# Redesigning a minibinder against flavodoxin

The target is a flavodoxin from Pseudomonadota. Its binding site combines a helical face with neighbouring loops and short stretches of strand, and presents both aromatic and charged side chains.

Target sequence: MFRRHFLQALPLAAAAVSAVPKGALSQEFGGGPRTLVAYFSRTGNTRVIAHQIRRAKDAALFEIDPAVPYPEDYEETVAQARRETASGYLPPLRASVREVRQYDAIYLGFPIWGMTAPPVIRSFIRTHDLSEKAVYPFMTHGGYGLGNSIDVLTSLAPRADLKPAFSMEADQERQTLEQVRGWLGG

Starting minibinder, 70 residues: RTLIERQPPRNRRIFEEFAREEGLDRATLERLVEFFARSTPQDETPGLPEAQLRRVTRNVAEENGLIPRR

Predicted structure:
Amino acid sequence: MFRRHFLQALPLAAAAVSAVPKGALSQEFGGGPRTLVAYFSRTGNTRVIAHQIRRAKDAALFEIDPAVPYPEDYEETVAQARRETASGYLPPLRASVREVRQYDAIYLGFPIWGMTAPPVIRSFIRTHDLSEKAVYPFMTHGGYGLGNSIDVLTSLAPRADLKPAFSMEADQERQTLEQVRGWLGG
Amino acid sequence: RTLIERQPPRNRRIFEEFAREEGLDRATLERLVEFFARSTPQDETPGLPEAQLRRVTRNVAEENGLIPRR
């Protein structure tokens, strides 16, 4: 009588291909009508990448925004973002994805604020069920890296199939096109 | 590498100039940059005017007790 340990001897024949990505470029690509690019961008850095992905994947596009816009003034935005993050406030969204269930893949984009995801991203995940969807994070940062943003995504959407993230330092427009193309496989 | 060493060259220069002007040692400067990273929409900082980046840097230092308030 054979034991269950033989089942462990056949692990992941297909998944083994994705386990050794050179520079983390081995990614599953979602595209077409069941693919959504959802992003938040205040100053455009993340929006540029979102539009490149939308074109490359022929995806639907959704801009995540708070119902009450952040101030245009940077220093006022700093103060508000700090208060919202410190208190755990989840800003109401201006709009929701009408039928998120129709999408199999979500490209989720945002800037890194305060070494974490901005509060509006937490609002988006709390109001949209990402369970069982392929989620491709893409982030822009100011040279500080991603902070705890991946942990936030994992914690808030534990049943999402979270794919390797793309990140890029803001203000590198020329490199953006090449690096995003590489991440998308082509 | 520390956070200050990972900054874009213009931002690093501005942080280092601020530290010299205020008499901050290296350890204090590194703590300032950590506070800055945790308290700002930092992806926007490459596009900020230098004067505004300097003003926000001073505010972060004051709020965290690294320099005296005015």
């Amino acid at each position: 009588m054979f034991r269950r340990h033989f089942l462990q001897a056949l692990p992941l024949a297909a998944a083994a291909v994705s386990a050794v990505p050179k520079g983390a470029l081995s990614q599953e690509f979602g595209g077409g009508p069941r693919t959504l690019v959802a992003y938040f961008s205040r100053t455009g850095n993340t929006r540029v990448i979102a539009h490149q992905i939308r074109r490359a994947k022929d995806a639907a596009l959704f801009e995540i925004d708070p119902a009450v816009p952040y101030p245009e003034d940077y220093e006022e935005t700093v103060a508000q973002a700090r208060r919202e993050t410190a208190s755990g406030y989840l800003p109401p969204l201006r709009a929701s994805v009408r039928e998120v269930r129709q999408y199999d893949a979500i490209y989720l984009g945002f800037p890194i604020w305060g070494m974490t995801a901005p509060p509006v991203i937490r609002s988006f995940i709390r109001t949209h069920d990402l369970s069982e969807k392929a989620v491709y994070p893409f982030m822009t940062h100011g040279g500080y890296g991603l902070g705890n943003s991946i942990d936030v995504l994992t914690s808030l959407a534990p049943r999402a199939d979270l794919k390797p993230a793309f990140s890029m330092e803001a203000d590198q427009e020329r490199q953006t096109l090449e690096q995003v193309r590489g991440w998308l496989g082509g | 590498r520390t956070l200050i060493e990972r900054q874009p060259p213009r931002n690093r220069r501005i942080f280092e100039e601020f530290a010299r002007e205020e008499g901050l040692d290296r350890a204090t400067l590194e703590r300032l940059v950590e506070f800055f990273a945790r308290s700002t929409p930092q992806d926007e900082t490459p596009g900020l005017p230098e004067a505004q980046l300097r003003r926000v840097t001073r505010n972060v230092a004051e709020e965290n007790g690294l320099i005296p308030r005015r």

All structures here are models, and every gain, loss or lack of change is estimated by computation rather than measured.

Initially, the binder's central loop lies against target Tyr74 and Trp113. Its second helix meets target Met115 and Tyr144, while its third faces target Glu75 and Arg82. Each round makes two replacements in the current lead, the best binder so far.

## 1. Positions 7 and 52

Lysine in place of both Gln7 and Gln52 is predicted to weaken binding. Lys7 preserves the packing and hydrogen bond with target Tyr144, while Lys52 trades a hydrogen bond to target Glu75 for a salt bridge to nearby Asp73. The central loop gains some contacts but loses hydrogen bonds to target Tyr74 and Trp113, which may contribute. The starting design remains the current lead.

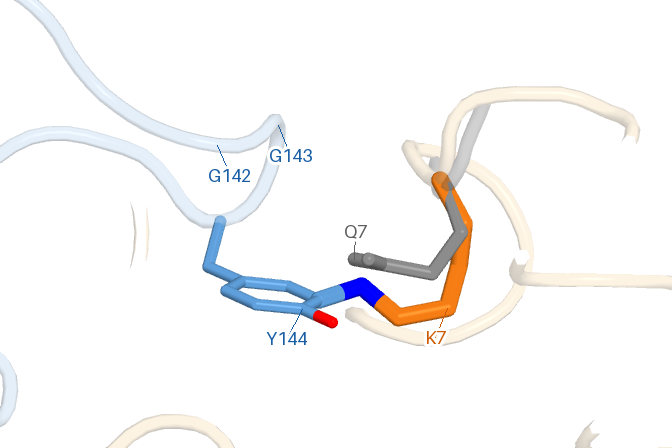
Lysine in place of Gln7 near target Tyr144, with the old side chain gray, the new one orange and target residues blue. Dashes in these pictures mark polar contacts in a single prediction; only those that persist from model to model count as bonds in the text.

## 2. Positions 39 and 44

With asparagine in place of Ser39 and lysine in place of Glu44, predicted affinity is far lower, and the pair is dropped. Ser39 originally rests against target Arg82, and Glu44 forms a salt bridge with target Arg42. The variant has no reliable docking arrangement, so repulsion between lysine and that arginine is only a plausible inference.

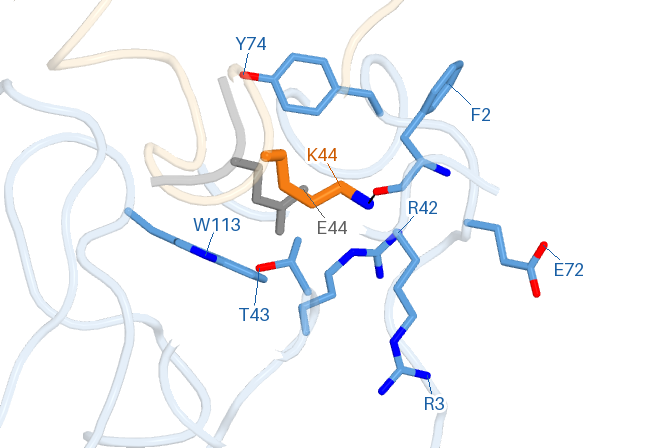
Lysine in place of Glu44, with target Arg42, Thr43 and Tyr74.

## 3. Positions 37 and 46

A design with leucine in place of Ala37 and tyrosine in place of Pro46 underperforms in silico and is set aside. Tyr46 adds hydrogen bonds to target Gly142 and Glu169. However, position 37 loses its packing and backbone hydrogen bond with target Met115, and the central loop loses hydrogen bonds to target Tyr74 and Trp113. The gains apparently fail to compensate.

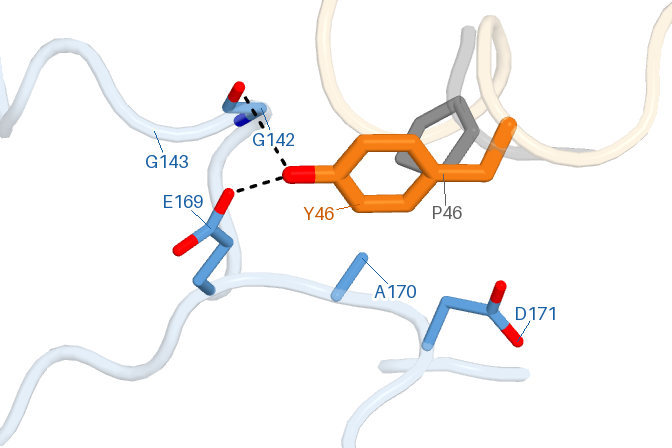
Tyrosine in place of Pro46, near target Gly142, Glu169 and Asp171.

## 4. Positions 44 and 55

Putting arginine in place of Glu44 and valine in place of Arg55 is predicted to be severely damaging. The original residues form salt bridges with target Arg42 and Glu75, respectively, and neither replacement has the charge to do so. This likely matters, although the variant cannot be placed with confidence. Neither is kept.

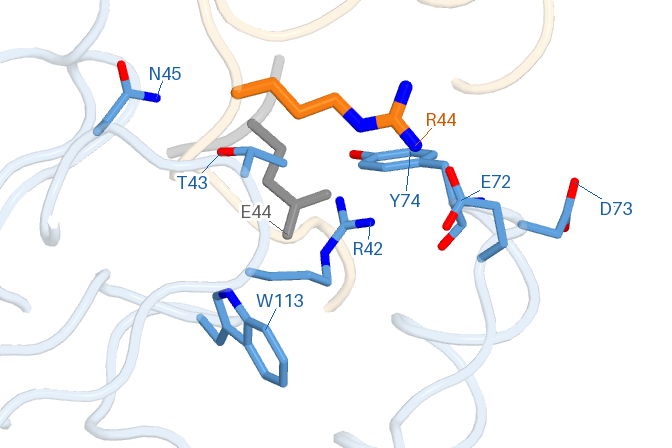
Arginine in place of Glu44, with target Arg42, Tyr74 and Trp113.

## 5. Positions 37 and 63

Predicted affinity is lower with leucine in place of Ala37 and aspartate in place of Glu63, so the current lead stands. Asp63 retains the salt bridge to target Arg82. Leu37 touches target Met115 but lacks the backbone hydrogen bond, and the same loop hydrogen bonds disappear as in round 3. The repetition suggests that leucine's bulk shifts the binder, though it is never tested alone.

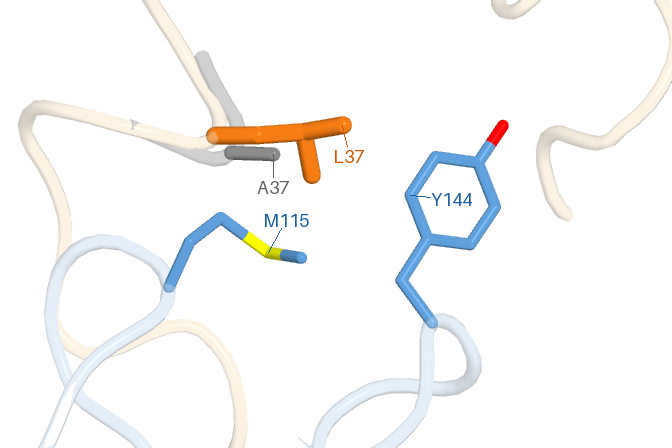
Leucine in place of Ala37, beside target Met115 and Tyr144.

## 6. Positions 38 and 39

Glutamine in place of both Arg38 and Ser39 is predicted to strengthen binding, and this becomes the current lead. Position 38 still only grazes target Gly114 and Met115, and position 39 still lies against target Arg82. Binder Val33 gains contact with target Tyr144, but these small differences do not clearly explain the improvement.

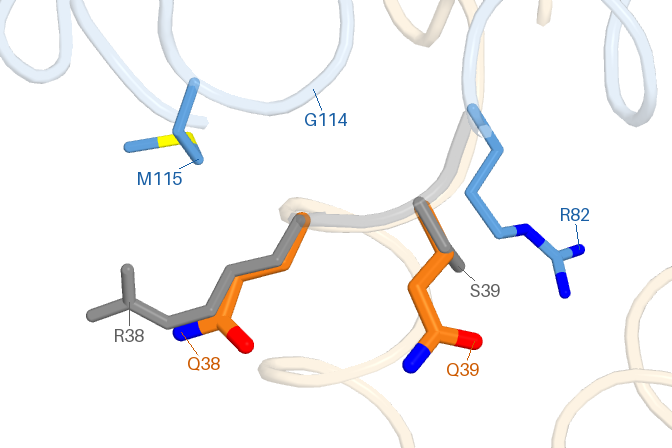
Glutamines in place of Arg38 and Ser39, near target Arg82, Gly114 and Met115.

## 7. Positions 7 and 36

Valine in place of Gln7 with tyrosine in place of Phe36 leaves predicted affinity about the same, and neither is adopted. Val7 stays against target Tyr144 but gives up hydrogen bonds to that residue and neighbouring Gly143. On the second helix, Tyr36 makes fuller contact with target Tyr144 than phenylalanine does, perhaps offsetting the loss.

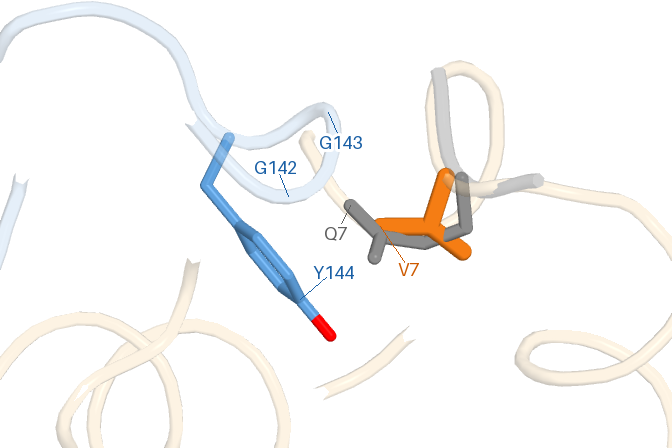
Valine in place of Gln7, near target Gly143 and Tyr144.

## 8. Positions 39 and 44

The variant with tryptophan in place of Gln39 and glutamine in place of Glu44 greatly underperforms in silico and is discarded. No dependable complex emerges. Glutamine resembles glutamate in size but cannot form its salt bridge with target Arg42, again suggesting that the charge matters. A bulky tryptophan near target Arg82 could also be responsible.

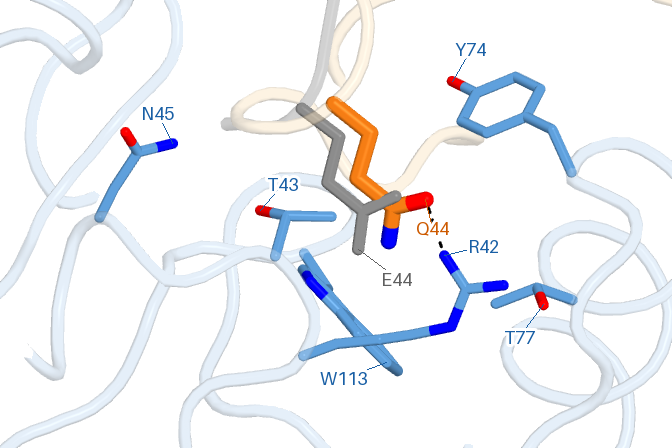
Glutamine in place of Glu44, with target Arg42, Thr43 and Trp113.

## 9. Positions 6 and 56

Leucine in place of Arg6 plus phenylalanine in place of Val56 is predicted to weaken binding sharply, so both are left behind. Position 6 is marginal to the interface before and after. Phe56 keeps valine's contacts with target Tyr74 and Glu75 and also reaches Val78, while binder Leu3 and Val33 lose target Tyr144. The larger ring may tilt the binder away from that side.

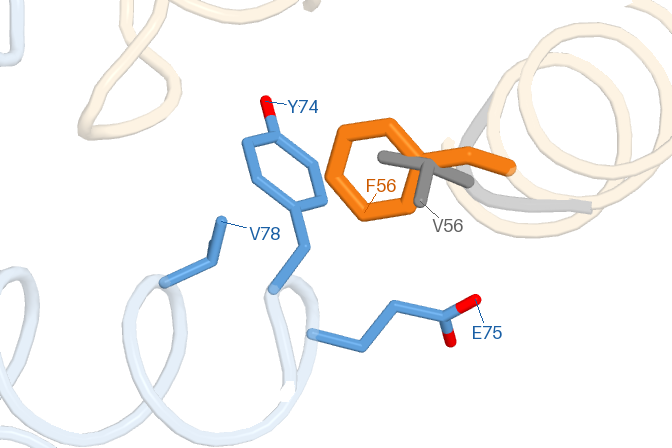
Phenylalanine in place of Val56, beside target Tyr74, Glu75 and Val78.

## 10. Positions 41 and 42

Asparagine in place of Pro41 with proline in place of Gln42 is predicted to be advantageous, and both enter the current lead. Asn41 maintains the contacts with target Tyr74, Val78 and Trp113. Pro42 lies against target Gly142 and Tyr144, without glutamine's hydrogen bond to the former. Binder Glu44 now touches target Trp113, although Ala37 loses its backbone bond to target Met115. Because proline restricts the backbone, moving it may shape the loop more favorably.

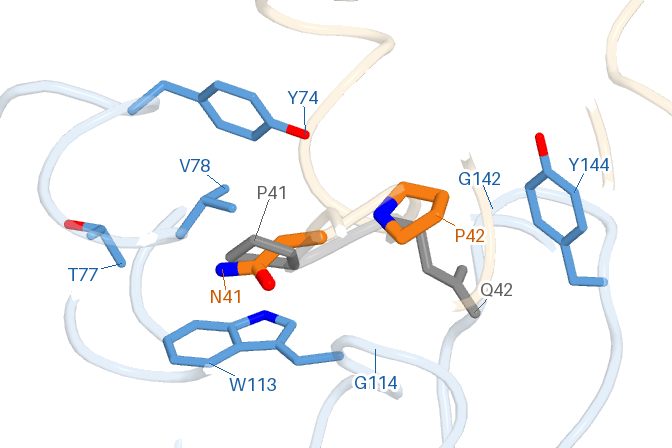
Asparagine in place of Pro41 and proline in place of Gln42, near target Tyr74, Trp113 and Tyr144.

## 11. Positions 37 and 41

Valine in place of Ala37 and leucine in place of Asn41 are predicted to be tolerated, with essentially no change, and are not carried forward. Val37 touches target Met115 and Tyr144 just as alanine does. Leu41 adds contact with target Thr77, but losses elsewhere, including binder Val33 against target Tyr144, may cancel any benefit.

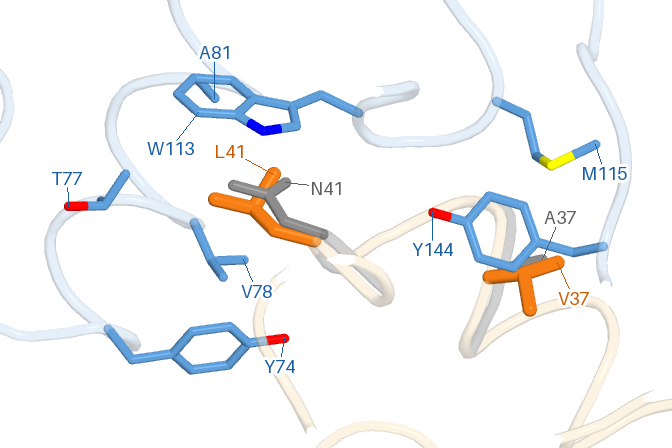
Leucine in place of Asn41 and valine in place of Ala37, near target Tyr74, Thr77 and Met115.

## 12. Positions 52 and 56

Methionine in place of Gln52 and lysine in place of Val56 give much lower predicted affinity, leaving the current lead unchanged. Methionine cannot reproduce glutamine's hydrogen bond to target Glu75, and lysine brings a long, charged chain where compact valine meets target Tyr74. Either could hurt, but the variant's placement is too uncertain to tell.

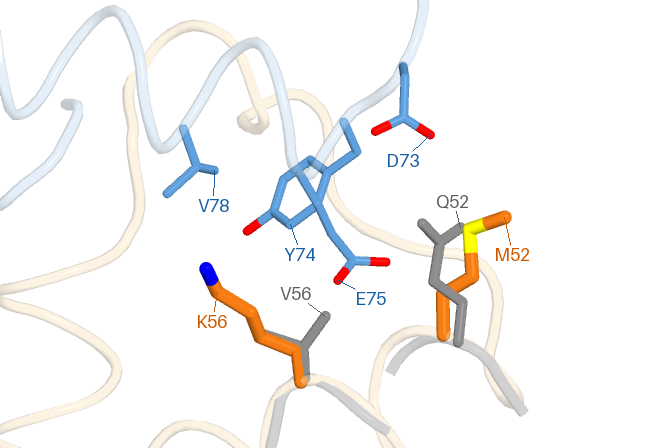
Lysine in place of Val56 and methionine in place of Gln52, overlaid on the earlier design's pose near target Tyr74 and Glu75.

## 13. Positions 41 and 43

With phenylalanine in place of Asn41 and glycine in place of Asp43, the design outperforms the current lead in silico and succeeds it. Phe41 keeps the backbone hydrogen bond to target Tyr74 and extends the packing to target Thr77 and Ala81. Gly43 surrenders hydrogen bonds to target Asn45 and Thr140. The ring probably suits this largely nonpolar patch, while glycine may relax the loop or avoid burying a charge. Their contributions cannot be separated.

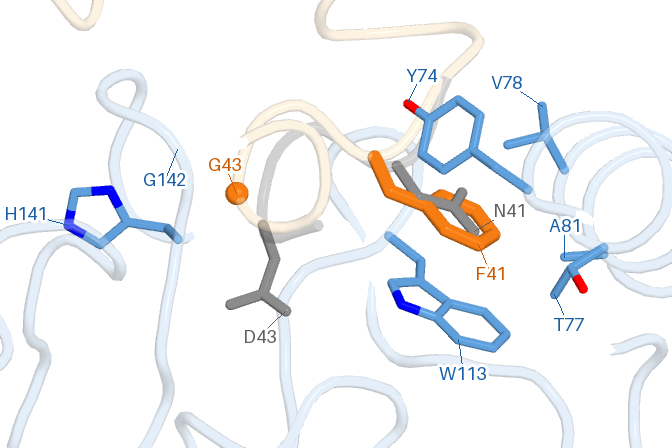
Phenylalanine in place of Asn41 and glycine in place of Asp43, near target Tyr74, Ala81, Trp113 and His141.

## 14. Positions 3 and 38

Predicted affinity hardly moves with valine in place of Leu3 and phenylalanine in place of Gln38, so the current lead stays. Val3 preserves the nonpolar contact with target Tyr144. Phe38 settles against target Met115, which glutamine merely brushes, without evident net benefit.

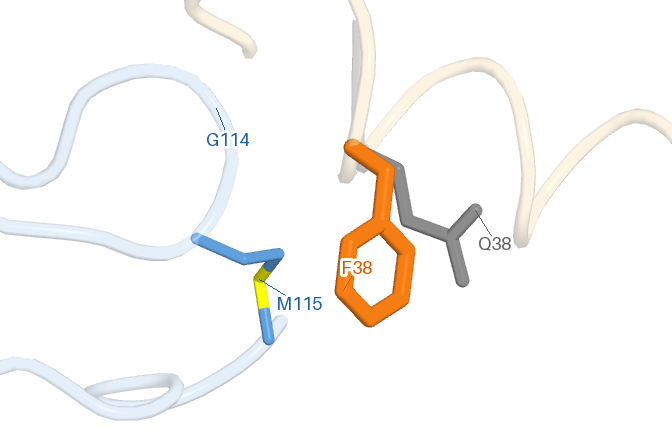
Phenylalanine in place of Gln38, beside target Gly114 and Met115.

## 15. Positions 39 and 41

Combining glycine in place of Gln39 with proline in place of Phe41 is predicted to be highly damaging, and the pair is rejected. No trustworthy bound structure results. Glycine removes the side chain next to target Arg82 and may destabilize the second helix. Proline works at position 41 in the starting model, but here it removes the aromatic ring and adjoins binder Pro42, possibly overconstraining the loop.

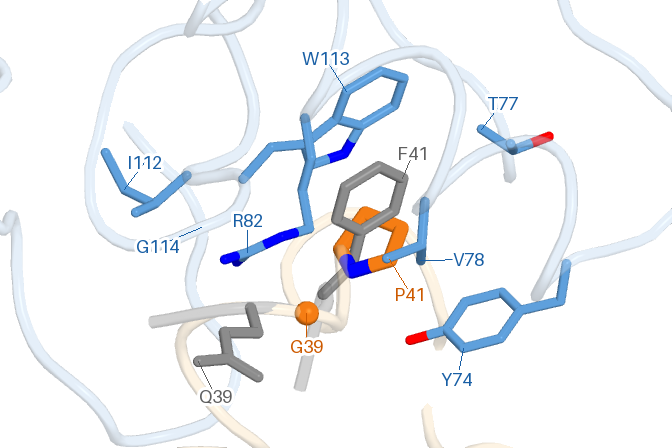
Proline in place of Phe41 and glycine in place of Gln39, with target Tyr74, Arg82 and Trp113.

## 16. Positions 41 and 55

Tyrosine in place of Phe41 and tryptophan in place of Arg55 are predicted to weaken binding greatly, and neither is retained. Tryptophan cannot supply arginine's salt bridge to target Glu75, and tyrosine's hydroxyl may fit poorly near target Val78 and Ala81. Without a convincing model of the complex, both explanations remain tentative.

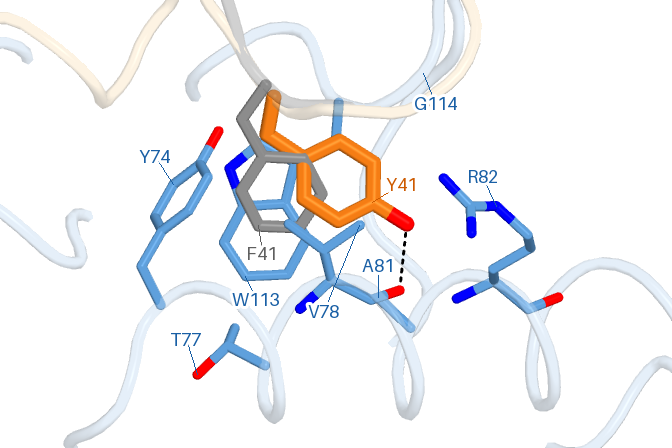
Tyrosine in place of Phe41, with target Tyr74, Val78, Ala81 and Trp113.

## The final design and what this target wants

The best design comes from round 13 and carries Gln38, Gln39, Phe41, Pro42 and Gly43. It far outperforms the start in silico, with a confidently predicted interface.

Final sequence: RTLIERQPPRNRRIFEEFAREEGLDRATLERLVEFFAQQTFPGETPGLPEAQLRRVTRNVAEENGLIPRR

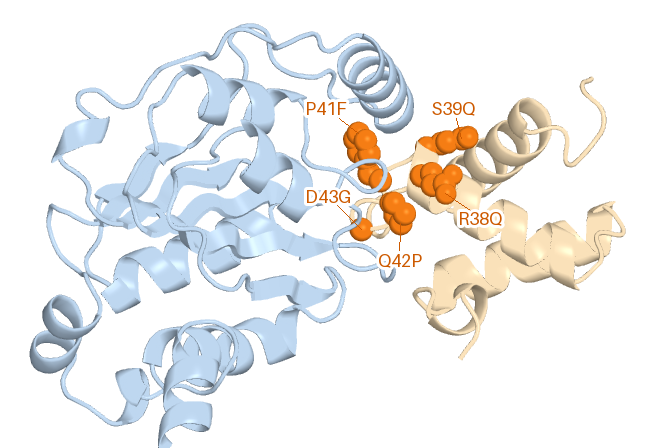
The final complex, with the target pale blue, the binder pale orange and side chains that differ from the start as orange spheres.

The predictions favor a central loop with phenylalanine at 41 against target Tyr74, Thr77, Val78, Ala81 and Trp113, followed by proline and glycine. Backbone hydrogen bonds tie binder positions 40 and 41 to target Gly114 and Tyr74. Complementary charges surround this patch: binder Glu44 pairs with target Arg42, binder Arg55 with target Glu75, and binder Glu63 with target Arg82. The models also favor a hydrogen-bonding glutamine at 52, compact nonpolar residues at 37 and 56, and packing from positions 3, 7 and 33 around target Tyr144.

They argue against removing the charges at 44 or 55, or placing leucine at 37 or a large side chain at 56, although all this evidence comes from paired replacements. An added contact does not by itself raise predicted affinity, so check what the rest of the interface loses in exchange.